The starting design was a nanobody (VHH) set against a bacterial DUF302 domain-containing protein. It had no well-defined way of sitting on that target, so none of its contacts could be assigned reliably. All structures and outcomes here were computed, with binding predicted from a model's score for the interface and never measured.

Target sequence: MNAEVFLAETQKSIPRFIKDLGKAMAMQGFMIHNEDRMEMVHHFGHHGVDLADGFDLHMVQVCAPKKSAQSLMKNLERAVLLPRYIVVFSKDGKTQVRMLQISDALVAQLVDDAEFPAQHVAVCESLVLAIKEAL

Starting nanobody: QVQLQESGGGLVQAGGSLRLSCAASGTTVSEKIMGWYRQAPGKQREWVAGITTSGGTNYADFVKGRFTISRDNAKNTVFLQMNSLKPEDTAVYYCNRIAPFGDDTSDPWGKGTQVTVSS

This is the structural model for those sequences.
Amino acid sequence: MNAEVFLAETQKSIPRFIKDLGKAMAMQGFMIHNEDRMEMVHHFGHHGVDLADGFDLHMVQVCAPKKSAQSLMKNLERAVLLPRYIVVFSKDGKTQVRMLQISDALVAQLVDDAEFPAQHVAVCESLVLAIKEAL
Amino acid sequence: QVQLQESGGGLVQAGGSLRLSCAASGTTVSEKIMGWYRQAPGKQREWVAGITTSGGTNYADFVKGRFTISRDNAKNTVFLQMNSLKPEDTAVYYCNRIAPFGDDTSDPWGKGTQVTVSS
């Protein structure tokens, strides 16, 4: 497959999981960029949208600003694949974790850059390790 | 401690072939995204080829179709098969893991192996 979704779940509450995820991400060289804006209930509410009770979608934006800037200085076309989200929400009584994983082959089709595909997969693998540590 | 030992270089005529080896200790190559790099005199080290943990391979345009990266997980070794060699391929060749953003890896560089291609 050229793309798939990493799936995981935990008994931890969303706030506890995200706290632990932030620590695990830091050990892999990443941080949460949107800590004050990850709760999508607040984002949609700002735009006047009524949401069902219990809507708790969190969009955790991953960043590594200095390293991302160095990568982009080599090729700005990489930018379409540098924004990364770890998706967190409740389902069936458990905290659900989702992250898009794109293969090096698909990256090579999307971005004209011979070096970037392996680097992109390395980012995904580091984030999987951080998620697993936080579960 | 991670140690990387490159070998298999030498002097070869243009059009010839060489197979480079990268023996690793203190790390498991099957769990890392591994790459080959080269550095010609007076130039910066440049990426040549990469192999992902799932076995996907990628190559710099200047070697595409001529070089093949592979690994033997039982020997904890990464290889670079170099065919149709050109004088422009003359360089010291190194292996290392590929960092997530292409920044310097924390793993030390080996001494490299010299490849010299004569016309």
């Amino acid at each position: 497959m050229n793309a798939e979704v990493f799936l995981a779940e935990t008994q931890k509450s969303i706030p506890r999981f995200i706290k632990d995820l932030g620590k695990a991400m830091a050990m892999q060289g990443f941080m949460i960029h949107n800590e004050d804006r990850m709760e999508m209930v607040h984002h949609f509410g700002h735009h006047g949208v009524d949401l069902a009770d219990g809507f708790d979608l969190h969009m955790v934006q991953v960043c590594a600003p200095k390293k991302s800037a160095q990568s982009l200085m080599k090729n700005l076309e990489r930018a379409v694949l540098l924004p990364r989200y770890i998706v967190v929400f409740s389902k069936d009584g458990k905290t659900q974790v989702r992250m898009l994983q794109i293969s090096d082959a698909l990256v090579a089709q999307l971005v004209d850059d011979a070096e970037f595909p392996a680097q992109h997969v390395a980012v995904c693998e580091s984030l999987v390790l951080a998620i697993k540590e936080a579960l | 401690q991670v140690q990387l030992q490159e070998s298999g270089g030498g002097l070869v005529q243009a059009g010839g072939s060489l197979r480079l080896s990268c023996a690793a200790s203190g790390t498991t190559v099957s769990e890392k995204i591994m790459g080959w790099y080269r550095q010609a005199p007076g130039k910066q080290r440049e990426w040549v080829a990469g192999i992902t943990t799932s076995g996907g391979t990628n190559y710099a345009d200047f070697v595409k179709g001529r070089f093949t990266i592979s690994r033997d997980n039982a020997k904890n070794t990464v290889f670079l098969q170099m065919n149709s060699l050109k004088p422009e391929d003359t360089a010291v060749y190194y292996c290392n893991r590929i960092a997530p953003f292409g920044d310097d890896t924390s793993d030390p560089w080996g001494k490299g192996t010299q490849v010299t291609v004569s016309s």

Residues are numbered sequentially along each chain, without an antibody numbering scheme. Every replacement was in the binder, and each variant was made from and compared with the parent, meaning the best design up to that point.

## Variant 1: G56L

G56L ranked worse than the starting design. It put a bulky hydrophobic side chain on a CDR2 position that had none, which would also restrict the backbone. Neither design had a dependable placement on the target, so contacts could not explain the drop, and G56 stayed.

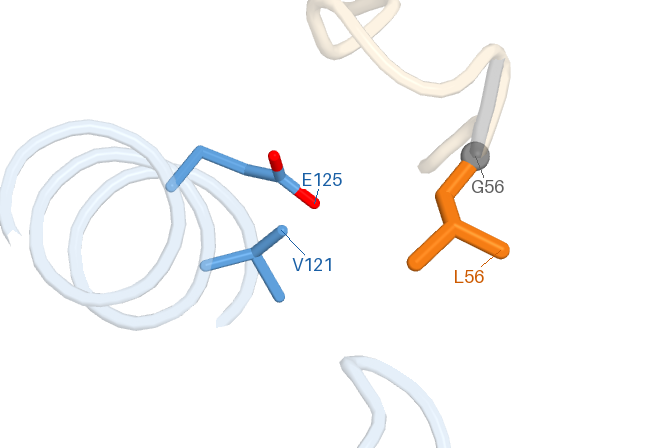
G56L in an overlay near target V121 and E125, with the old side chain gray, the new one orange and target residues blue. These views use one predicted model apiece and draw its polar contacts as dashes; the text follows the consensus of the predictions, so the two can differ.

## Variant 2: I33M/F101Y/G102S

I33M/F101Y/G102S was inferior by the score. CDR1 received a more flexible hydrophobic side chain, while CDR3 gained hydroxyl groups and lost a glycine. The binder's position remained uncertain, and no single replacement could be blamed. None was kept.

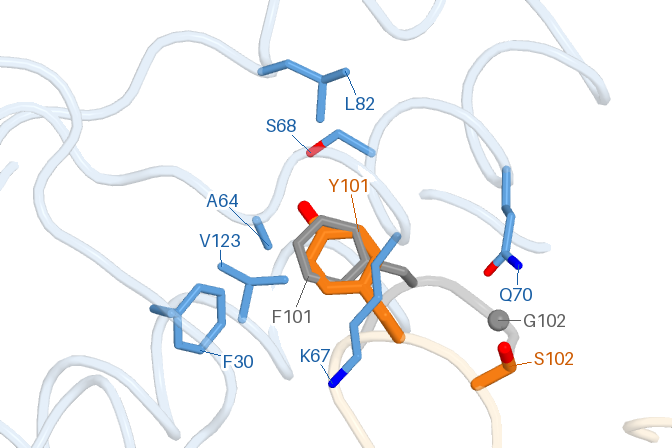
F101Y and G102S with target residues including F30, A64, K67, S68 and V123.

## Variant 3: I33L

I33L was expected to hurt binding. Leucine matches isoleucine in size and hydrophobicity, so this CDR1 change was mainly one of shape. With no trustworthy contacts before or after, the cause was unclear, and the parent kept I33.

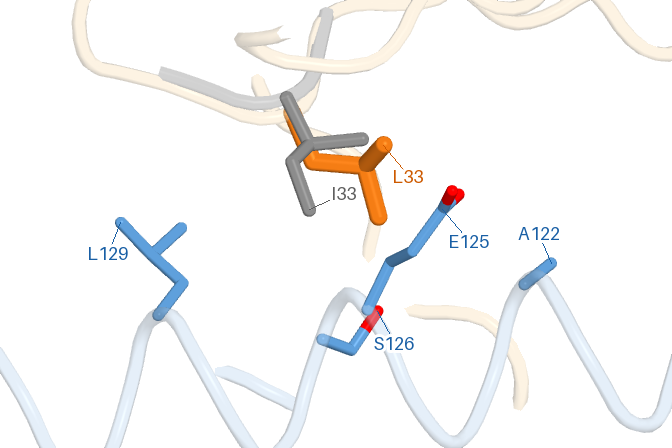
I33L in an overlay near target A122, E125, S126 and L129.

## Variant 4: I98L/P100L/D103E

The CDR3 combination I98L/P100L/D103E ranked below the parent. It shifted a side-chain branch, removed a proline's constraint on the loop and lengthened an acidic side chain. The model still could not place the binder with any certainty, and the set was dropped without a structural explanation.

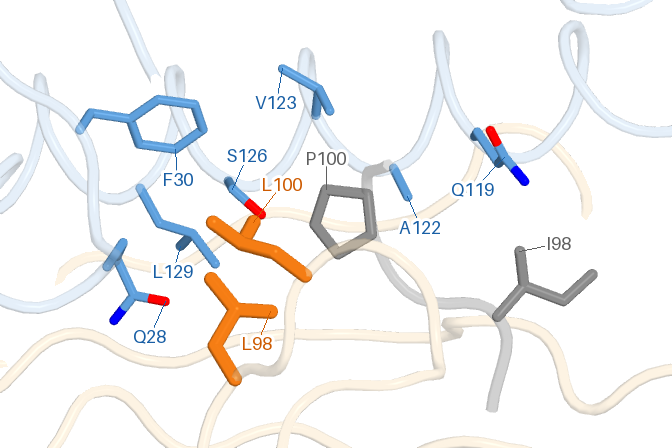
I98L and P100L with target residues including F30, Q119, A122, V123 and S126.

## Variant 5: I33V/T57A/D103Y

By the score, I33V/T57A/D103Y was inferior to the parent. It trimmed side chains in CDR1 and CDR2 and exchanged a CDR3 negative charge for an aromatic ring. No clear binding mode emerged to separate their effects, so the starting design remained the parent.

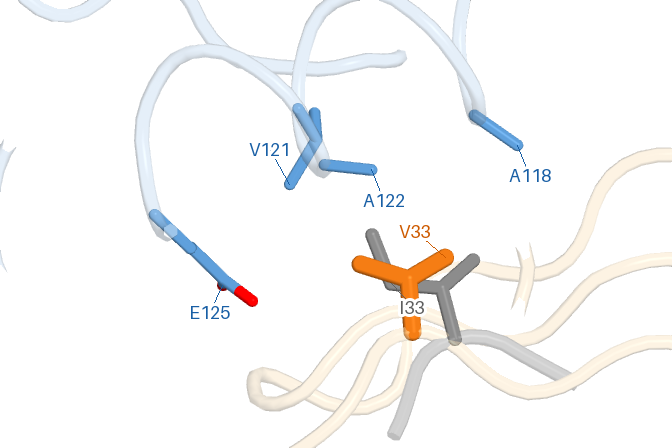
I33V with target A118, V121, A122 and E125.

## Variant 6: T52V

T52V ranked far better and became the parent. The binder now took up a defined position, with V52 in CDR2 resting against target D104, A118 and V121. Valine has nearly the shape of threonine but carries a methyl in place of the hydroxyl. The likely explanation was that this small, largely nonpolar patch suited a side chain that could be buried without needing a hydrogen-bond partner.

The other loops could now be read as well. Binder I33 lay against target V121, A122 and E125, and binder T53 hydrogen-bonded to E125. In CDR3, I98, P100 and F101 continued the interface along the same target helix and onto neighboring segments.

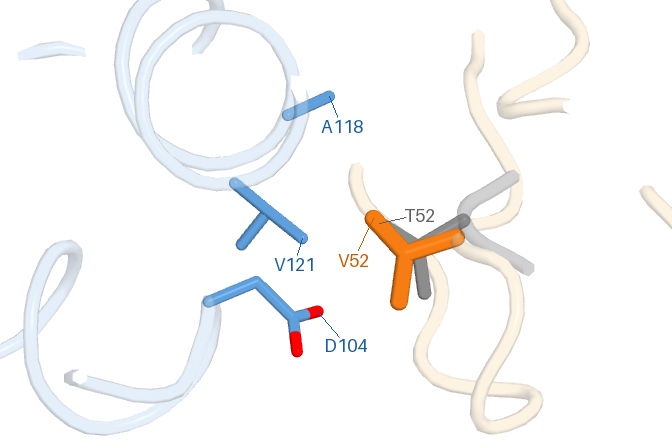
T52V with target D104, A118 and V121.

## Variant 7: V52F/I98L/F101W

V52F/I98L/F101W was far inferior by the score. In the parent, V52 met target D104, A118 and V121, I98 met A118 and Q119, and F101 nestled among F30, A64, K67, S68 and V123. The variant lost that defined placement. The larger rings at 52 and 101 may have crowded their sites, although the reshaping at 98 could also have contributed. The parent was retained.

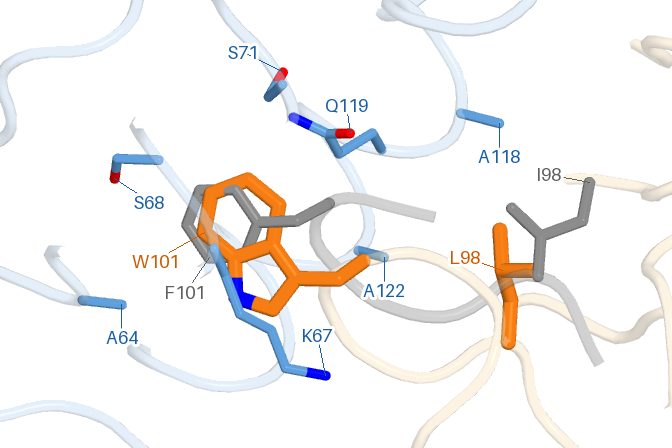
F101W and I98L with target A64, K67, S68, S71, A118, Q119 and A122.

## Variant 8: I33K/P100M/F101Y

I33K/P100M/F101Y was expected to hurt binding greatly, and it was discarded. The model could no longer settle on an interface. Lysine at 33 might in principle have paired with target E125, but it also brought a charge to where isoleucine had covered nonpolar V121 and A122. Methionine removed the rigid proline that had sat on target A122 and V123, while tyrosine added only a hydroxyl to the ring at 101. Their separate effects were unknown.

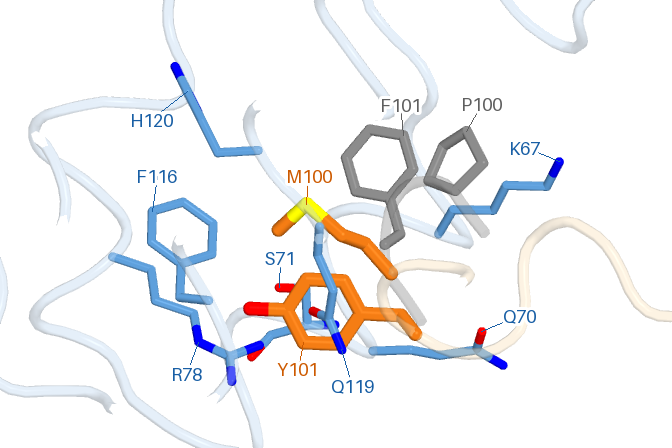
F101Y and P100M in an overlay with target residues including K67, Q70, S71, Q119 and H120.

## Variant 9: V52L/I98A/P100A

V52L/I98A/P100A ranked far worse than the parent, which stayed in place. The binder's orientation became uncertain again. The alanines cut back CDR3 side chains that had covered target A118, Q119, A122 and V123, while leucine asked for more room at 52. Lost hydrophobic contact, a looser loop and crowding were all plausible causes.

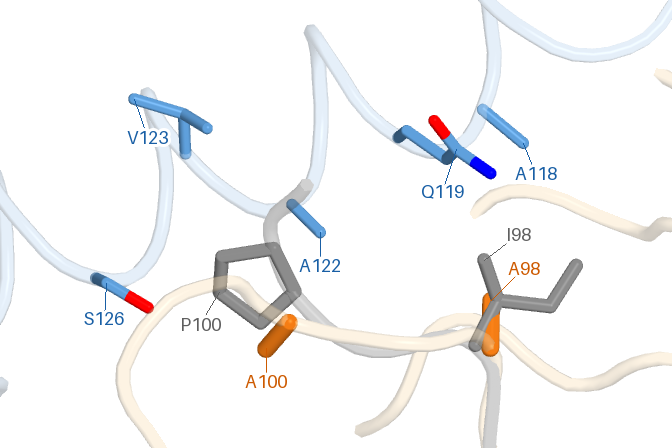
P100A and I98A in an overlay with target A118, Q119, A122, V123 and S126.

## Variant 10: T53F

On its own, T53F was far inferior by the score. T53 in CDR2 had touched target E125 and formed a hydrogen bond with it, whereas the variant had no reliable placement. A phenylalanine side chain cannot donate that bond and sets a large nonpolar ring beside a carboxylate. The result suggested a need for polarity, small size or both, and T53 was kept.

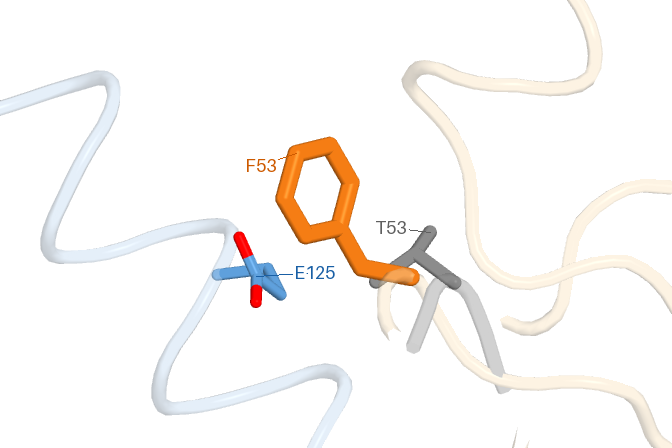
T53F with target E125.

## Variant 11: T53H/A99Y/F101Q

T53H/A99Y/F101Q was expected to hurt by a large margin and was not carried forward. No dependable interface remained. Histidine can donate a hydrogen bond, but it may have been too large to reproduce threonine's contact with target E125. Tyrosine added bulk in CDR3 where A99 had only grazed target Q119 and A122, and glutamine removed the aromatic ring from the site around target F30 and V123. Any of these could have been responsible.

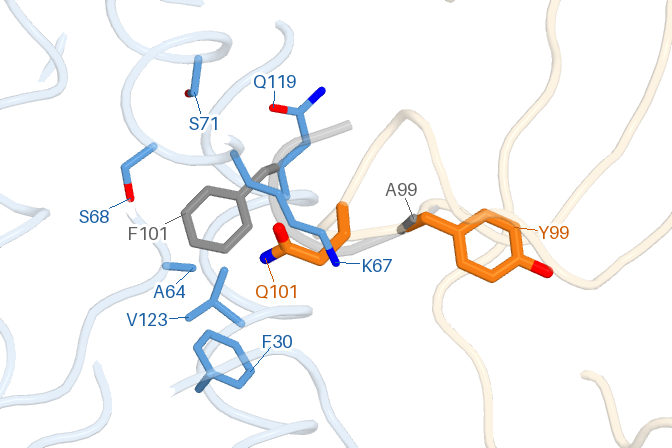
F101Q and A99Y in an overlay with target F30, A64, K67, S68, S71, Q119 and V123.

## Variant 12: N58H

N58H was superior by the score and joined T52V in the parent. N58 in CDR2 had hydrogen-bonded to target D104 and leaned on P117. Histidine preserved both interactions and also lay against D104 more closely. Its ring probably helped by offering a broader contact surface while still supplying a polar partner for the aspartate.

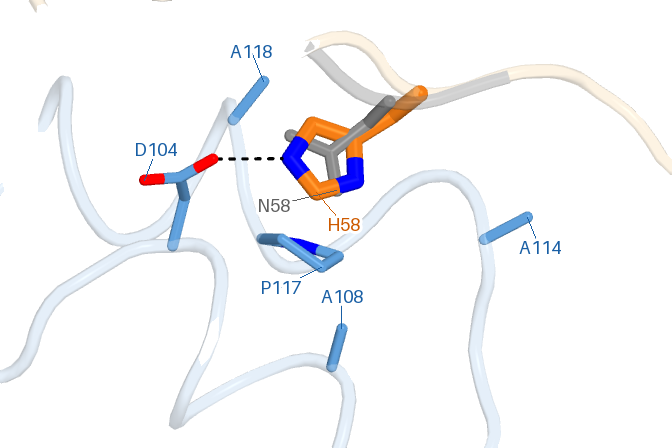
N58H with target D104, A108, A114, P117 and A118.

## Variant 13: Y59R

Y59R ranked about level with the parent and was not adopted. Tyrosine and arginine alike merely brushed target A114. That so large a change in chemistry made so little difference was consistent with this CDR2 position lying at the fringe of the interface.

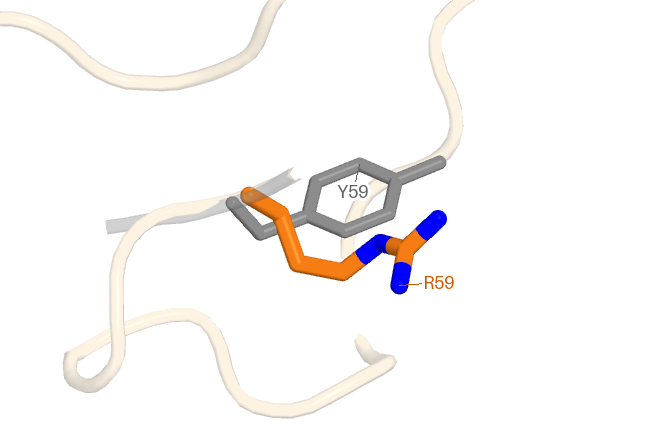
Y59R, with no target residue close enough to be drawn.

## Variant 14: V52Y

V52Y ranked far worse, so valine stayed. In this parent V52 sat against target D104 and A118, and with tyrosine there the binder lost its defined position. The ring was probably too large for the space. Together with T52V and the combinations containing phenylalanine or leucine, this pointed to a site that preferred a side chain both small and nonpolar.

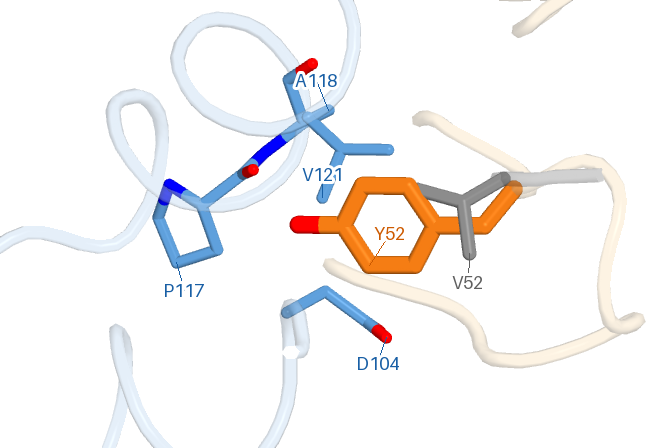
V52Y in an overlay with target D104, P117, A118 and V121.

## Variant 15: I98G/F101R/D103S

The score put I98G/F101R/D103S far below the parent, and these CDR3 replacements were dropped. The model no longer placed the binder convincingly. Glycine removed the side chain that had met target A118 and Q119. Arginine brought a positive charge to a partly hydrophobic site beside target K67, and serine gave up the salt bridge that D103 had made with that lysine. Each was a plausible cost, but none was tested alone.

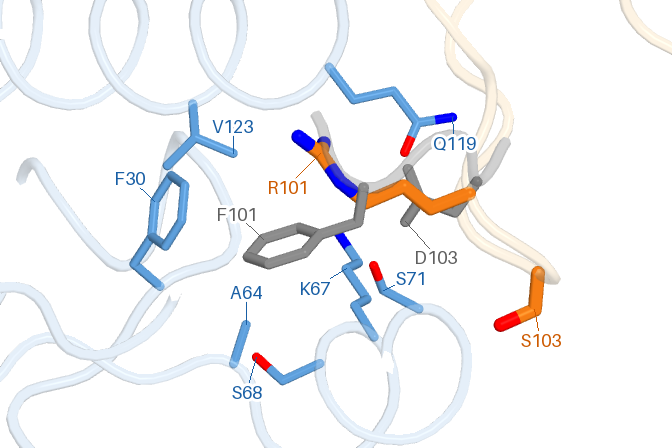
F101R and D103S in an overlay with target F30, A64, K67, S68, S71, Q119 and V123.

## Variant 16: I33V/Y59L/F101Y

I33V/Y59L/F101Y was expected to help binding, and all three replacements were kept. V33 still lay against target A118, V121 and A122 but no longer reached E125. L59, like the tyrosine before it, only skimmed target A114, and Y101 had the same neighbors as F101. Nearby, binder V52 regained contact with target V121, and binder T53 pressed against E125.

The shorter side chain at 33 may have let CDR2 settle closer to the helix, but the gain belonged to the combination. I33V and F101Y had each appeared in inferior variants earlier, which showed how little a combined result can say about one of its members.

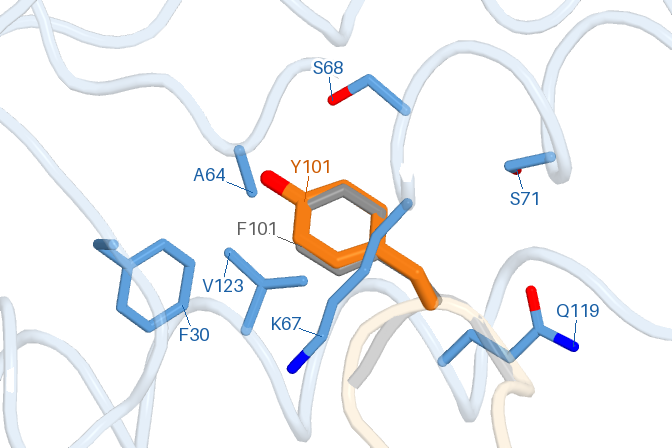
F101Y with target F30, A64, K67, S68, S71, Q119 and V123.

## The final design and what the target wants

The best design overall carried I33V/T52V/N58H/Y59L/F101Y. It ranked far better than the start, although its predicted interface was only moderately confident.

Final nanobody: QVQLQESGGGLVQAGGSLRLSCAASGTTVSEKVMGWYRQAPGKQREWVAGIVTSGGTHLADFVKGRFTISRDNAKNTVFLQMNSLKPEDTAVYYCNRIAPYGDDTSDPWGKGTQVTVSS

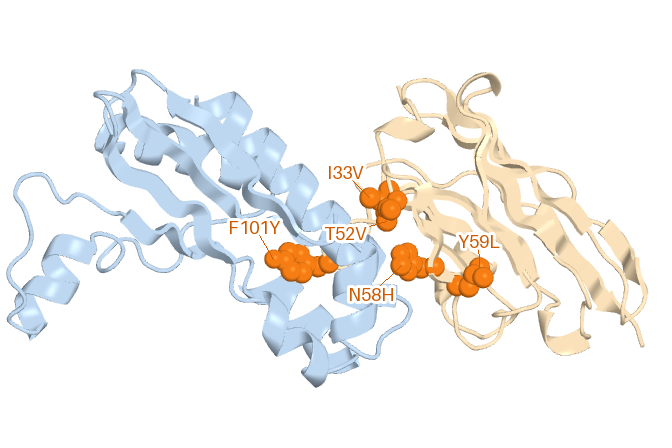
The whole final complex, with the target pale blue, the binder pale orange and the side chains that differ from the start as orange spheres.

The predictions favored compact hydrophobic side chains along the target helix bearing A118, V121, A122 and V123. The clearest case was valine at binder position 52, where the polar threonine and the bulky tyrosine both did much worse. Binder V33, I98 and P100 covered more of this helix, and framework W47 rested on target A114 and E115. At binder position 101, the favored designs had phenylalanine or tyrosine among target F30, A64, K67, S68 and V123.

Around that core, the predictions favored matched partners for the target's charges: a small hydrogen-bond donor such as binder T53 for E125, histidine at binder 58 for target D104, and an acidic side chain such as binder D103 for K67. Binder position 59 appeared to tolerate varied chemistry.

The changes most clearly to avoid were large aromatic rings at binder positions 52 and 53. On weaker evidence, drawn only from combinations, the predictions also argued against a positive charge at 33 or 101, tryptophan or glutamine at 101, shrinking I98, replacing P100 and giving up the salt bridge at 103.